Researcher: The target is a four helix bundle protein: MPAVRSYRDLKVWQHAMDLTVVVYELTRSFPRDEQYGLTSQVRRSVVSVAANIAEGYGRSTKPAYLNFLRIAQGSLKETETHLILASRLSNCDEAVVTELLSQTDERGRMLRGLIVSLEAHTSH

The starting antibody Fv is: VH: QVQLVQSGAEVKKPGASVKVSCKAFGYTYTGLRAHWVRQAPGQGLEWVGWIIPGNGNTNYAQKFQGRVTMTRDTSISTAYMELSRLRSDDTAVYYCARSRPFSWAAAIWGQGTMVTVSS VL: DIQMTQSPSSVSASVGDRVTIACRASESLNGGLNWYQQRPGKAPQLLIYAADKLQSGVPSRFSGSGSGTDFTLTINSLQPEDFATYYCQQYYDIDWTFGGGTKLEIK

Computed backbone of the complex, before any changes:
Amino acid sequence: MPAVRSYRDLKVWQHAMDLTVVVYELTRSFPRDEQYGLTSQVRRSVVSVAANIAEGYGRSTKPAYLNFLRIAQGSLKETETHLILASRLSNCDEAVVTELLSQTDERGRMLRGLIVSLEAHTSH
Amino acid sequence: QVQLVQSGAEVKKPGASVKVSCKAFGYTYTGLRAHWVRQAPGQGLEWVGWIIPGNGNTNYAQKFQGRVTMTRDTSISTAYMELSRLRSDDTAVYYCARSRPFSWAAAIWGQGTMVTVSS
Amino acid sequence: DIQMTQSPSSVSASVGDRVTIACRASESLNGGLNWYQQRPGKAPQLLIYAADKLQSGVPSRFSGSGSGTDFTLTINSLQPEDFATYYCQQYYDIDWTFGGGTKLEIK
């Protein structure tokens, strides 16, 4: 088993990928008329969480890395918003959304922890 | 509503192999990991590895590399763990555990499968 | 691998006591920690997730605290049914690891 030092070794990336899987599975049950609406929107935002973490990791400077990590935070909040909307529109159970929002909160804390760590090494 | 049911107890001789099954009932995501954890009598919990049933990808604890194989049959919602070249210190209860679809921390545990390895 | 060190390995206490159990991780978990209760012959049962969140149906006398590498399970006003073994488990890594366990015995 190769020991590869890459964005794929990042805990925040691995967890963002897991969240993406759950959102894709949840949205399979959304009404077909949401195919190009809420389903598309939430899938796009959740994919962006992991994608921006990977993009930031590939950058050669800390400010560029931080910029993409903050974009990932924004994508995570957008995903939360879409999940809340899905519940209000009766596309999924409120209890399911409540549990999933606990998971997105954990991801948000991990992302914030990484950002704070990187900022601590930057002069103000 | 989601339940994990494991295969029955096994008694094996040293050098043999054992294959434990874990069938999921209810809604189960195949893109999430199924974990195996064992517990020797009077001892703590020890992680063995995980499998992603949807694609068959696995990762095993170093201690079990080369002796454990995890497989699945998604058509019957079943994960398998096979442990070969059994030793007396492999005597343990073997649990499967799976993350709930919407709460990774709140794993669903199987009832456990006792595997006894004795001469 | 993230190593989990749990202490003490056992504790004797009386009904009504306040008991604390410690768990230390070899690296920061960012809150990715569970506490389990296990009765003899039973599968582990989740008590606390995300370091400090109480699982549904778990009595409020149980609480978790901590962040980073140091975590604590607290049982306020110990009850007879609380005499069991307790495990911490990290899920911050997708490869799980468990603490060695703390056996809580009635005095």
């Amino acid at each position: 088993m190769p020991a590869v030092r890459s964005y794929r070794d990042l805990k925040v990336w691995q967890h963002a990928m897991d969240l993406t899987v759950v959102v894709y599975e949840l949205t399979r049950s959304f009404p077909r008329d949401e195919q190009y609406g809420l389903t598309s929107q939430v899938r796009r935002s959740v994919v962006s969480v992991a994608a921006n973490i990977a993009e930031g990791y590939g950058r050669s400077t800390k400010p560029a890395y931080l910029n993409f990590l903050r974009i990932a935070q924004g994508s995570l909040k957008e995903t939360e918003t879409h999940l809340i909307l899905a519940s209000r529109l009766s596309n999924c159970d409120e209890a399911v959304v409540t549990e999933l929002l606990s998971q997105t909160d954990e991801r948000g804390r991990m992302l914030r922890g990484l950002i704070v760590s990187l900022e601590a090494h930057t002069s103000h | 509503q989601v339940q994990l049911v494991q295969s029955g107890a096994e008694v094996k001789k040293p050098g043999a192999s054992v294959k434990v099954s874990c069938k999921a009932f209810g809604y189960t995501y195949t893109g999430l990991r199924a974990h195996w954890v064992r517990q020797a009598p009077g001892q703590g919990l020890e992680w063995v590895g995980w499998i992603i049933p949807g694609n068959g990808n696995t990762n095993y604890a170093q201690k079990f590399q080369g002796r454990v194989t995890m497989t699945r049959d998604t058509s019957i919602s079943t994960a398998y763990m096979e442990l070969s070249r059994l030793r007396s210190d492999d005597t343990a209860v073997y649990y499967c555990a799976r993350s709930r679809p919407f709460s990774w921390a709140a794993a669903i545990w199987g009832q456990g499968t006792m595997v006894t390895v004795s001469s | 691998d993230i190593q989990m060190t749990q202490s003490p390995s056992s504790v004797s206490a009386s009904v009504g006591d306040r008991v604390t159990i410690a768990c230390r991780a070899s690296e920061s978990l960012n809150g990715g920690l569970n506490w389990y209760q296990q009765r003899p012959g039973k599968a582990p049962q989740l008590l606390i997730y995300a370091a400090d969140k109480l699982q549904s149906g778990v009595p409020s006398r149980f609480s978790g605290s901590g962040s980073g590498t140091d975590f604590t399970l607290t049982i306020n006003s110990l009850q007879p049914e609380d005499f069991a073994t307790y495990y911490c488990q990290q899920y911050y890594d997708i490869d799980w690891t468990f603490g060695g366990g703390t056996k809580l015995e009635i005095k």

Modeller: Every structure and outcome here reflects how a prediction model sees the interface, and none is a laboratory measurement.

Researcher: Numbering each chain sequentially, what does light Y92L do?

Modeller: It comes out behind the starting design, our reference, in the prediction. In CDR-L3, the tyrosine rests against target K11 and M110 and has a backbone hydrogen bond with target H15. The leucine design cannot be placed reliably, so I can only infer that a smaller, branched side chain covers that patch less well.

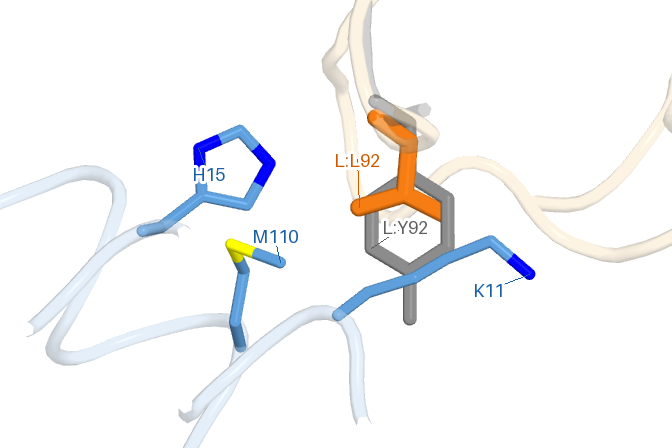
Light Y92L is shown with the old side chain in gray, the new one in orange, and target K11, H15 and M110 in blue. Each close-up shows one of several predicted models, with close polar atoms joined by dashes; some don't hold up in repeat predictions, and the text doesn't count them.

Researcher: What about light Y92A?

Modeller: That is a far poorer predicted binder. Its binding position is uncertain, but a lone methyl group probably cannot span target K11 and M110 as the ring does.

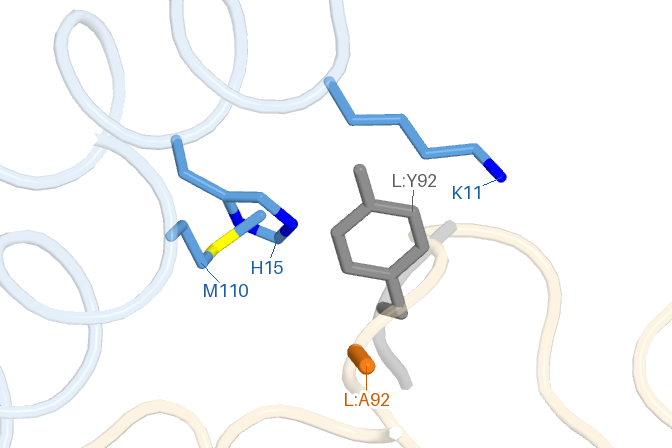
Light Y92A is shown with target K11, H15 and M110.

Researcher: And light Y92F?

Modeller: It is also far less likely to bind, by the model. Phenylalanine keeps the ring and lacks only the hydroxyl, so size alone is not the answer. The tyrosine's hydrogen bond with target H15 is a backbone one, and with no dependable structure for this design, the contacts do not explain the drop. Light Y92 stays.

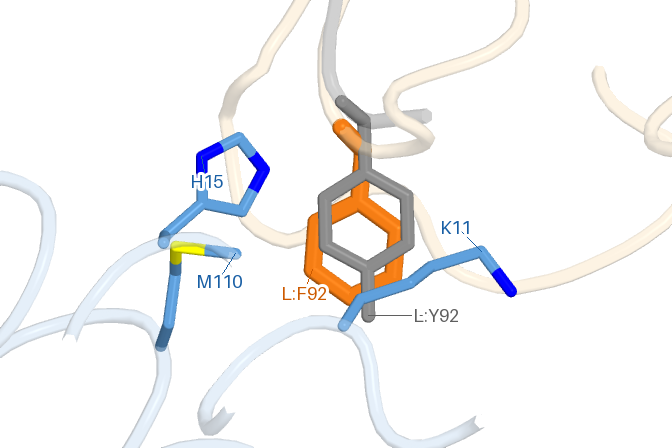
Light Y92F appears beside target K11, H15 and M110.

Researcher: How does heavy P101Y fare, in CDR-H3?

Modeller: The modelled interface deteriorates. The proline only grazes target V22, and the tyrosine's placement is unresolved. Proline restricts the backbone, so its value may lie in shaping the loop.

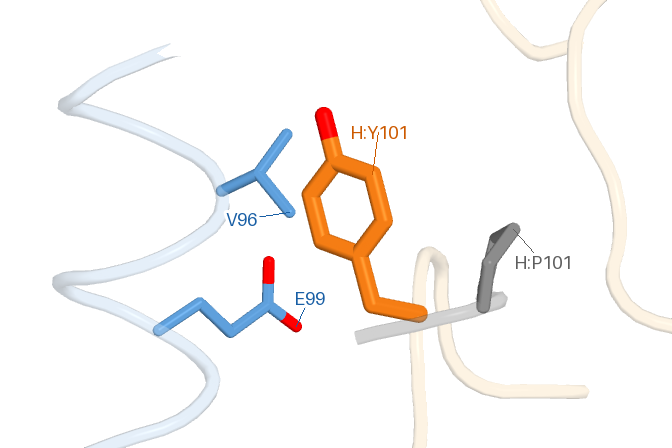
Heavy P101Y is shown with target V96 and E99.

Researcher: What happens with light Y91K?

Modeller: It falls far behind in the prediction. This CDR-L3 tyrosine lies against target E106 and hydrogen bonds to it. Lysine could in principle pair with that glutamate, but no trustworthy arrangement emerges. A flexible positive charge seems a poor substitute for a rigid ring with a polar tip.

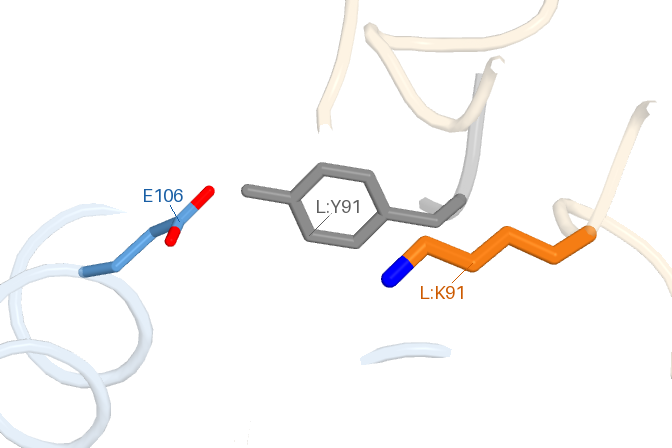
Light Y91K appears with target E106.

Researcher: And heavy G31L, in CDR-H1?

Modeller: By the model, this design is much less likely to bind. The glycine makes glancing contact with target V21, while the leucine cannot be located with confidence. There may be too little room for it, or the loop may need glycine's backbone freedom.

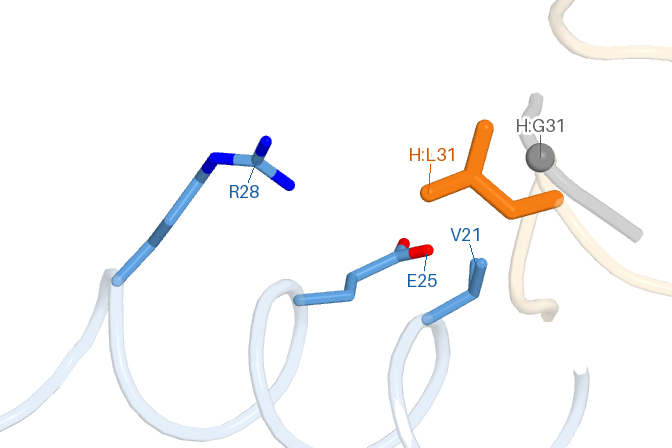
Heavy G31L is shown with target V21, E25 and R28.

Researcher: What does heavy N59D do?

Modeller: It comes out about level in the prediction, so the reference stands. Neither residue at this CDR-H2 position holds a consistent contact with the target, which probably explains why the added charge matters little.

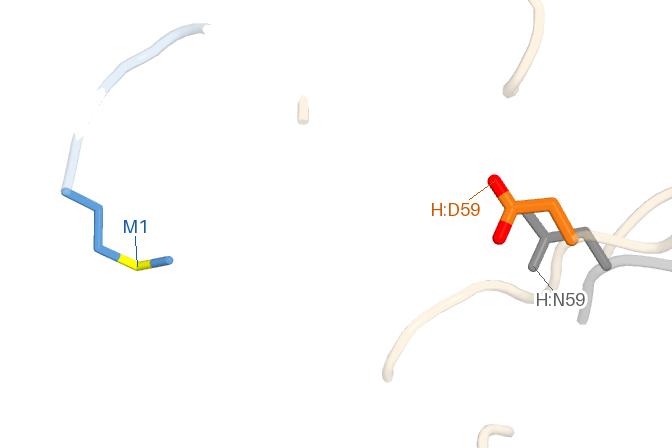
Heavy N59D appears with target M1.

Researcher: How about heavy Y29F?

Modeller: The modelled interface deteriorates sharply. The CDR-H1 tyrosine sits against target E25, and the phenylalanine design has no reliable placement. A hydroxyl may suit that acidic neighbour better than a bare ring edge, although no hydrogen bond is predicted there.

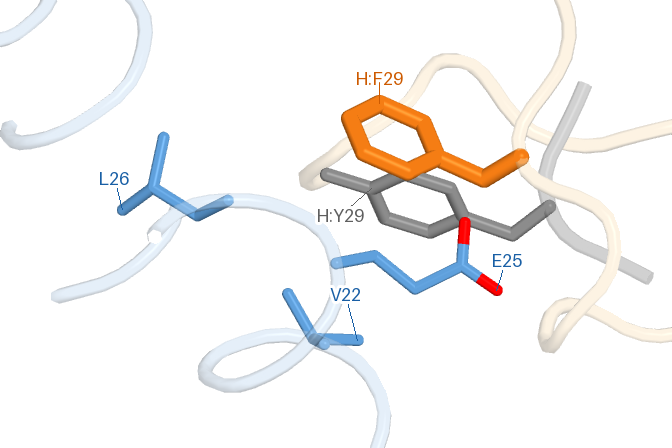
Heavy Y29F is shown with target V22, E25 and L26.

Researcher: What about heavy A105T?

Modeller: It comes out ahead in the prediction and becomes the reference. In CDR-H3, alanine just brushes target Q103, whereas threonine also reaches lightly to target E106 and R107. Light A50 loses its contact with target E106. A somewhat larger, polar side chain plausibly suits this polar stretch of helix, though such faint contacts are thin evidence.

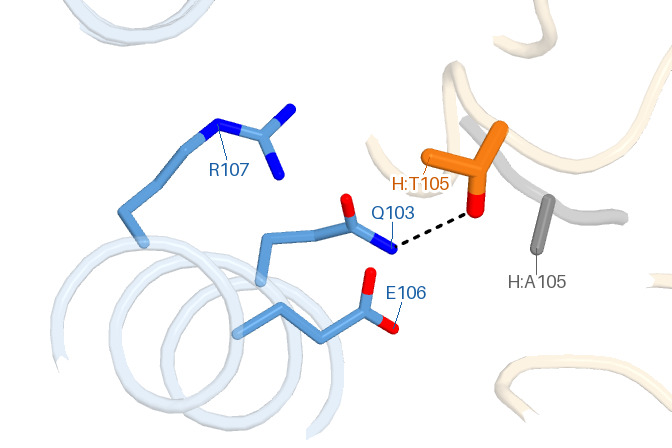
Heavy A105T appears with target Q103, E106 and R107.

Researcher: And next door, heavy W104Y?

Modeller: This is a better predicted binder, and the mutation is carried forward with heavy T105. Both rings nestle against target D18, L19, V22, Q103 and R107, bridging two helices. Tyrosine adds a hydrogen bond to target R107, so the likely gain is a polar link made without giving up those contacts.

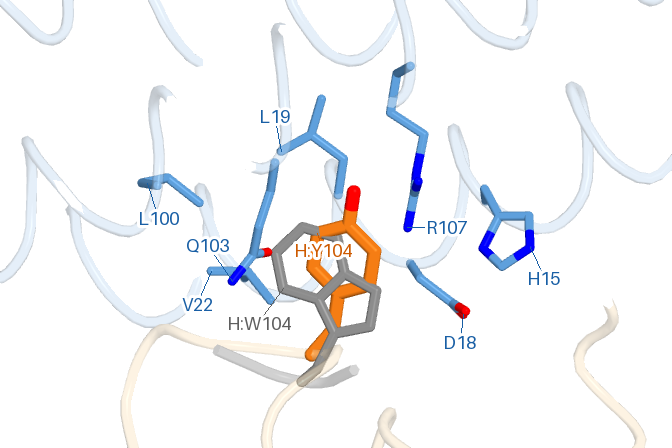
Heavy W104Y is shown among target D18, L19, V22, Q103 and R107.

Researcher: What does light N30D do, in CDR-L1?

Modeller: The modelled interface improves, making this design the reference. Aspartate keeps the asparagine's packing and backbone hydrogen bond with target R109, but no longer lies against target M110. No contact is added, so I infer that a negative charge near the arginine helps.

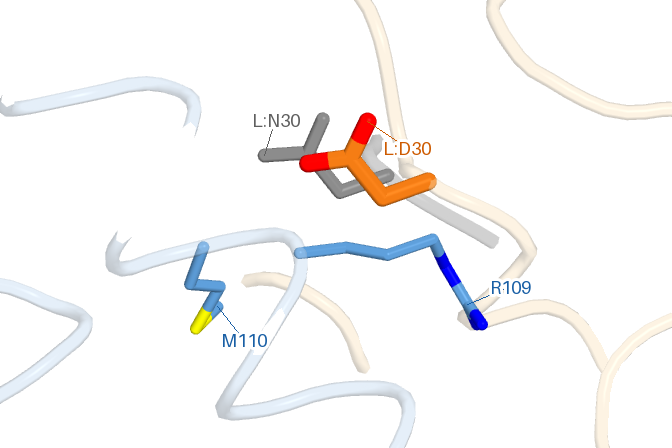
Light N30D appears beside target R109 and M110.

Researcher: In that background, what happens with heavy Y104W?

Modeller: The design is less likely to bind, by the model. Tryptophan picks up target L100 and a backbone hydrogen bond with target Q103, but gives up the tyrosine's contact with target H15 and its hydrogen bond to target R107. That last bond accompanies the favored residue in both directions of the swap, which suggests it matters. Heavy Y104 stays.

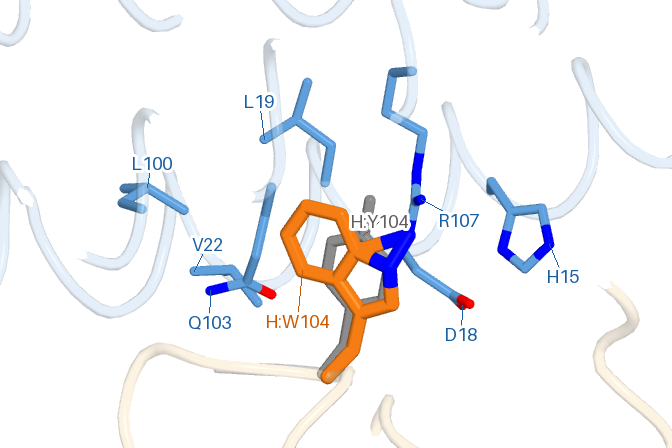
Heavy Y104W is shown with target H15, L100, Q103 and R107.

Researcher: And the framework mutation light Y49F?

Modeller: Predicted binding is essentially unchanged, and the reference keeps its tyrosine. Either ring leans on target E99, so this hydroxyl appears dispensable. Elsewhere, light D30 loses its packing against target R109, at no evident cost.

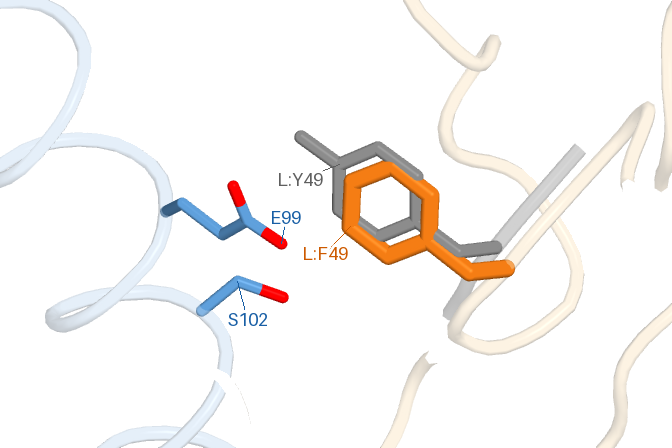
Light Y49F appears with target E99 and S102.

Researcher: How does heavy F102P fare?

Modeller: It is more likely to bind, by the model, and takes over as the reference. The CDR-H3 phenylalanine contacts target E25, L26 and V96. Proline instead settles along one helix, against target V96, E99 and L100, with a backbone hydrogen bond to target Q103. Heavy Y104 also gains a hydrogen bond to target H15, while heavy S103 loses one to target E99 and light D30 loosens against target R109. The compact, rigid proline may seat the loop more favorably.

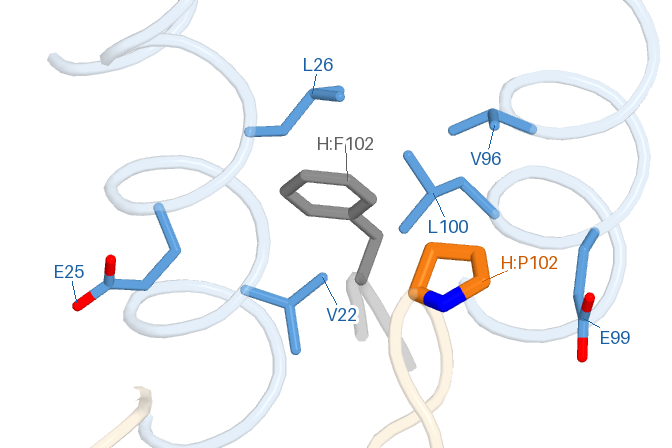
Heavy F102P is shown with target E25, L26, V96, E99 and L100.

Researcher: What does light D30N do now?

Modeller: It gives a poorer predicted binder, so aspartate remains. Both residues only skim target R109 and M110. New contacts from heavy S103 to target E99 and from light K53 to target S102 do not compensate. This fits an attraction between aspartate and arginine, which would not require tight packing.

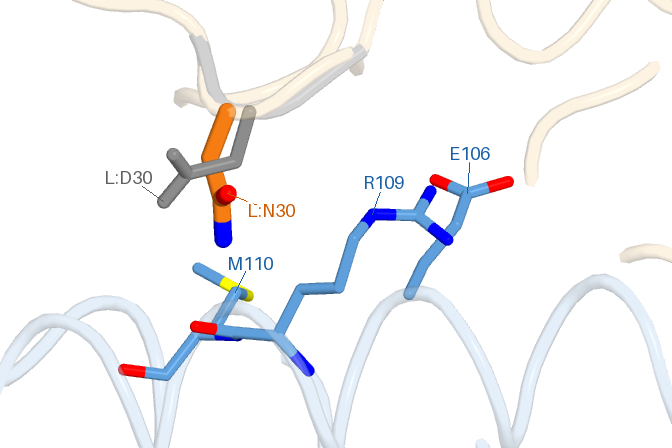
Light D30N appears with target E106, R109 and M110.

Researcher: What about heavy P102M?

Modeller: That design comes out behind in the prediction. Methionine keeps target V96 and the backbone hydrogen bond to target Q103, but trades target E99 and L100 for E25 and L26, much like phenylalanine. Light K53 gains contact with target S102, and heavy L32 loses target D18. The backbone bond alone therefore seems not to account for proline's advantage.

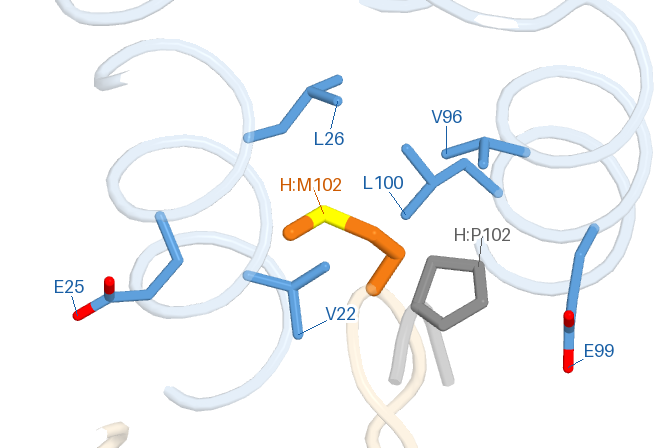
Heavy P102M is shown with target E25, L26, V96, E99 and L100.

Researcher: And heavy P102H?

Modeller: The modelled interface deteriorates, and proline stays. Histidine meets target L26 and V96 and retains the backbone bond to target Q103, while heavy S103 gains contact with target E99 and light K53 with target S102. Like phenylalanine and methionine, it lacks proline's packing against target E99 and L100. That fit, proline's rigidity, or both may make the difference.

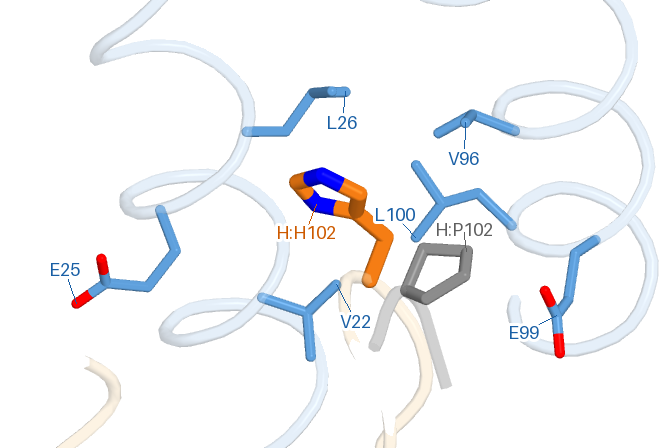
Heavy P102H appears with target L26, V96, E99 and L100.

Researcher: Which design is best overall?

Modeller: The one carrying heavy F102P, W104Y and A105T with light N30D. It is a far better predicted binder than the start, and its interface is modelled with confidence.

Its sequence is: VH: QVQLVQSGAEVKKPGASVKVSCKAFGYTYTGLRAHWVRQAPGQGLEWVGWIIPGNGNTNYAQKFQGRVTMTRDTSISTAYMELSRLRSDDTAVYYCARSRPPSYTAAIWGQGTMVTVSS VL: DIQMTQSPSSVSASVGDRVTIACRASESLDGGLNWYQQRPGKAPQLLIYAADKLQSGVPSRFSGSGSGTDFTLTINSLQPEDFATYYCQQYYDIDWTFGGGTKLEIK

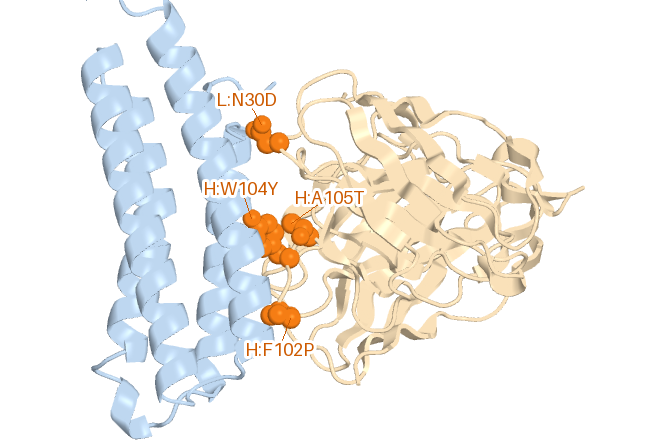
The whole final complex is shown with the target in pale blue, the binder in pale orange and the side chains that differ from the start as orange spheres.

Researcher: What does this target want from a binder?

Modeller: The predictions favor a CDR-H3 that fits closely against two helices. That means proline at heavy 102 against target V96, E99 and L100, tyrosine at heavy 104 hydrogen bonding to target H15 and R107, and a small polar threonine at heavy 105. They also favor complementary charges: heavy R33 and R100 form salt bridges with target D18 and E99, respectively, and light D30 lies near target R109.

Around that centre, heavy L32 covers target V21 and V22, and tyrosines at heavy 29, light 91 and light 92 meet target E25, E106 and the K11 and M110 patch, respectively. The predictions argue against replacing those tyrosines, even with phenylalanine at heavy 29 or light 92. They also disfavor the bulkier residues tried at heavy 31, 101 and 102, and tryptophan at heavy 104. Heavy 59 and light 49 tolerate the conservative mutations tried.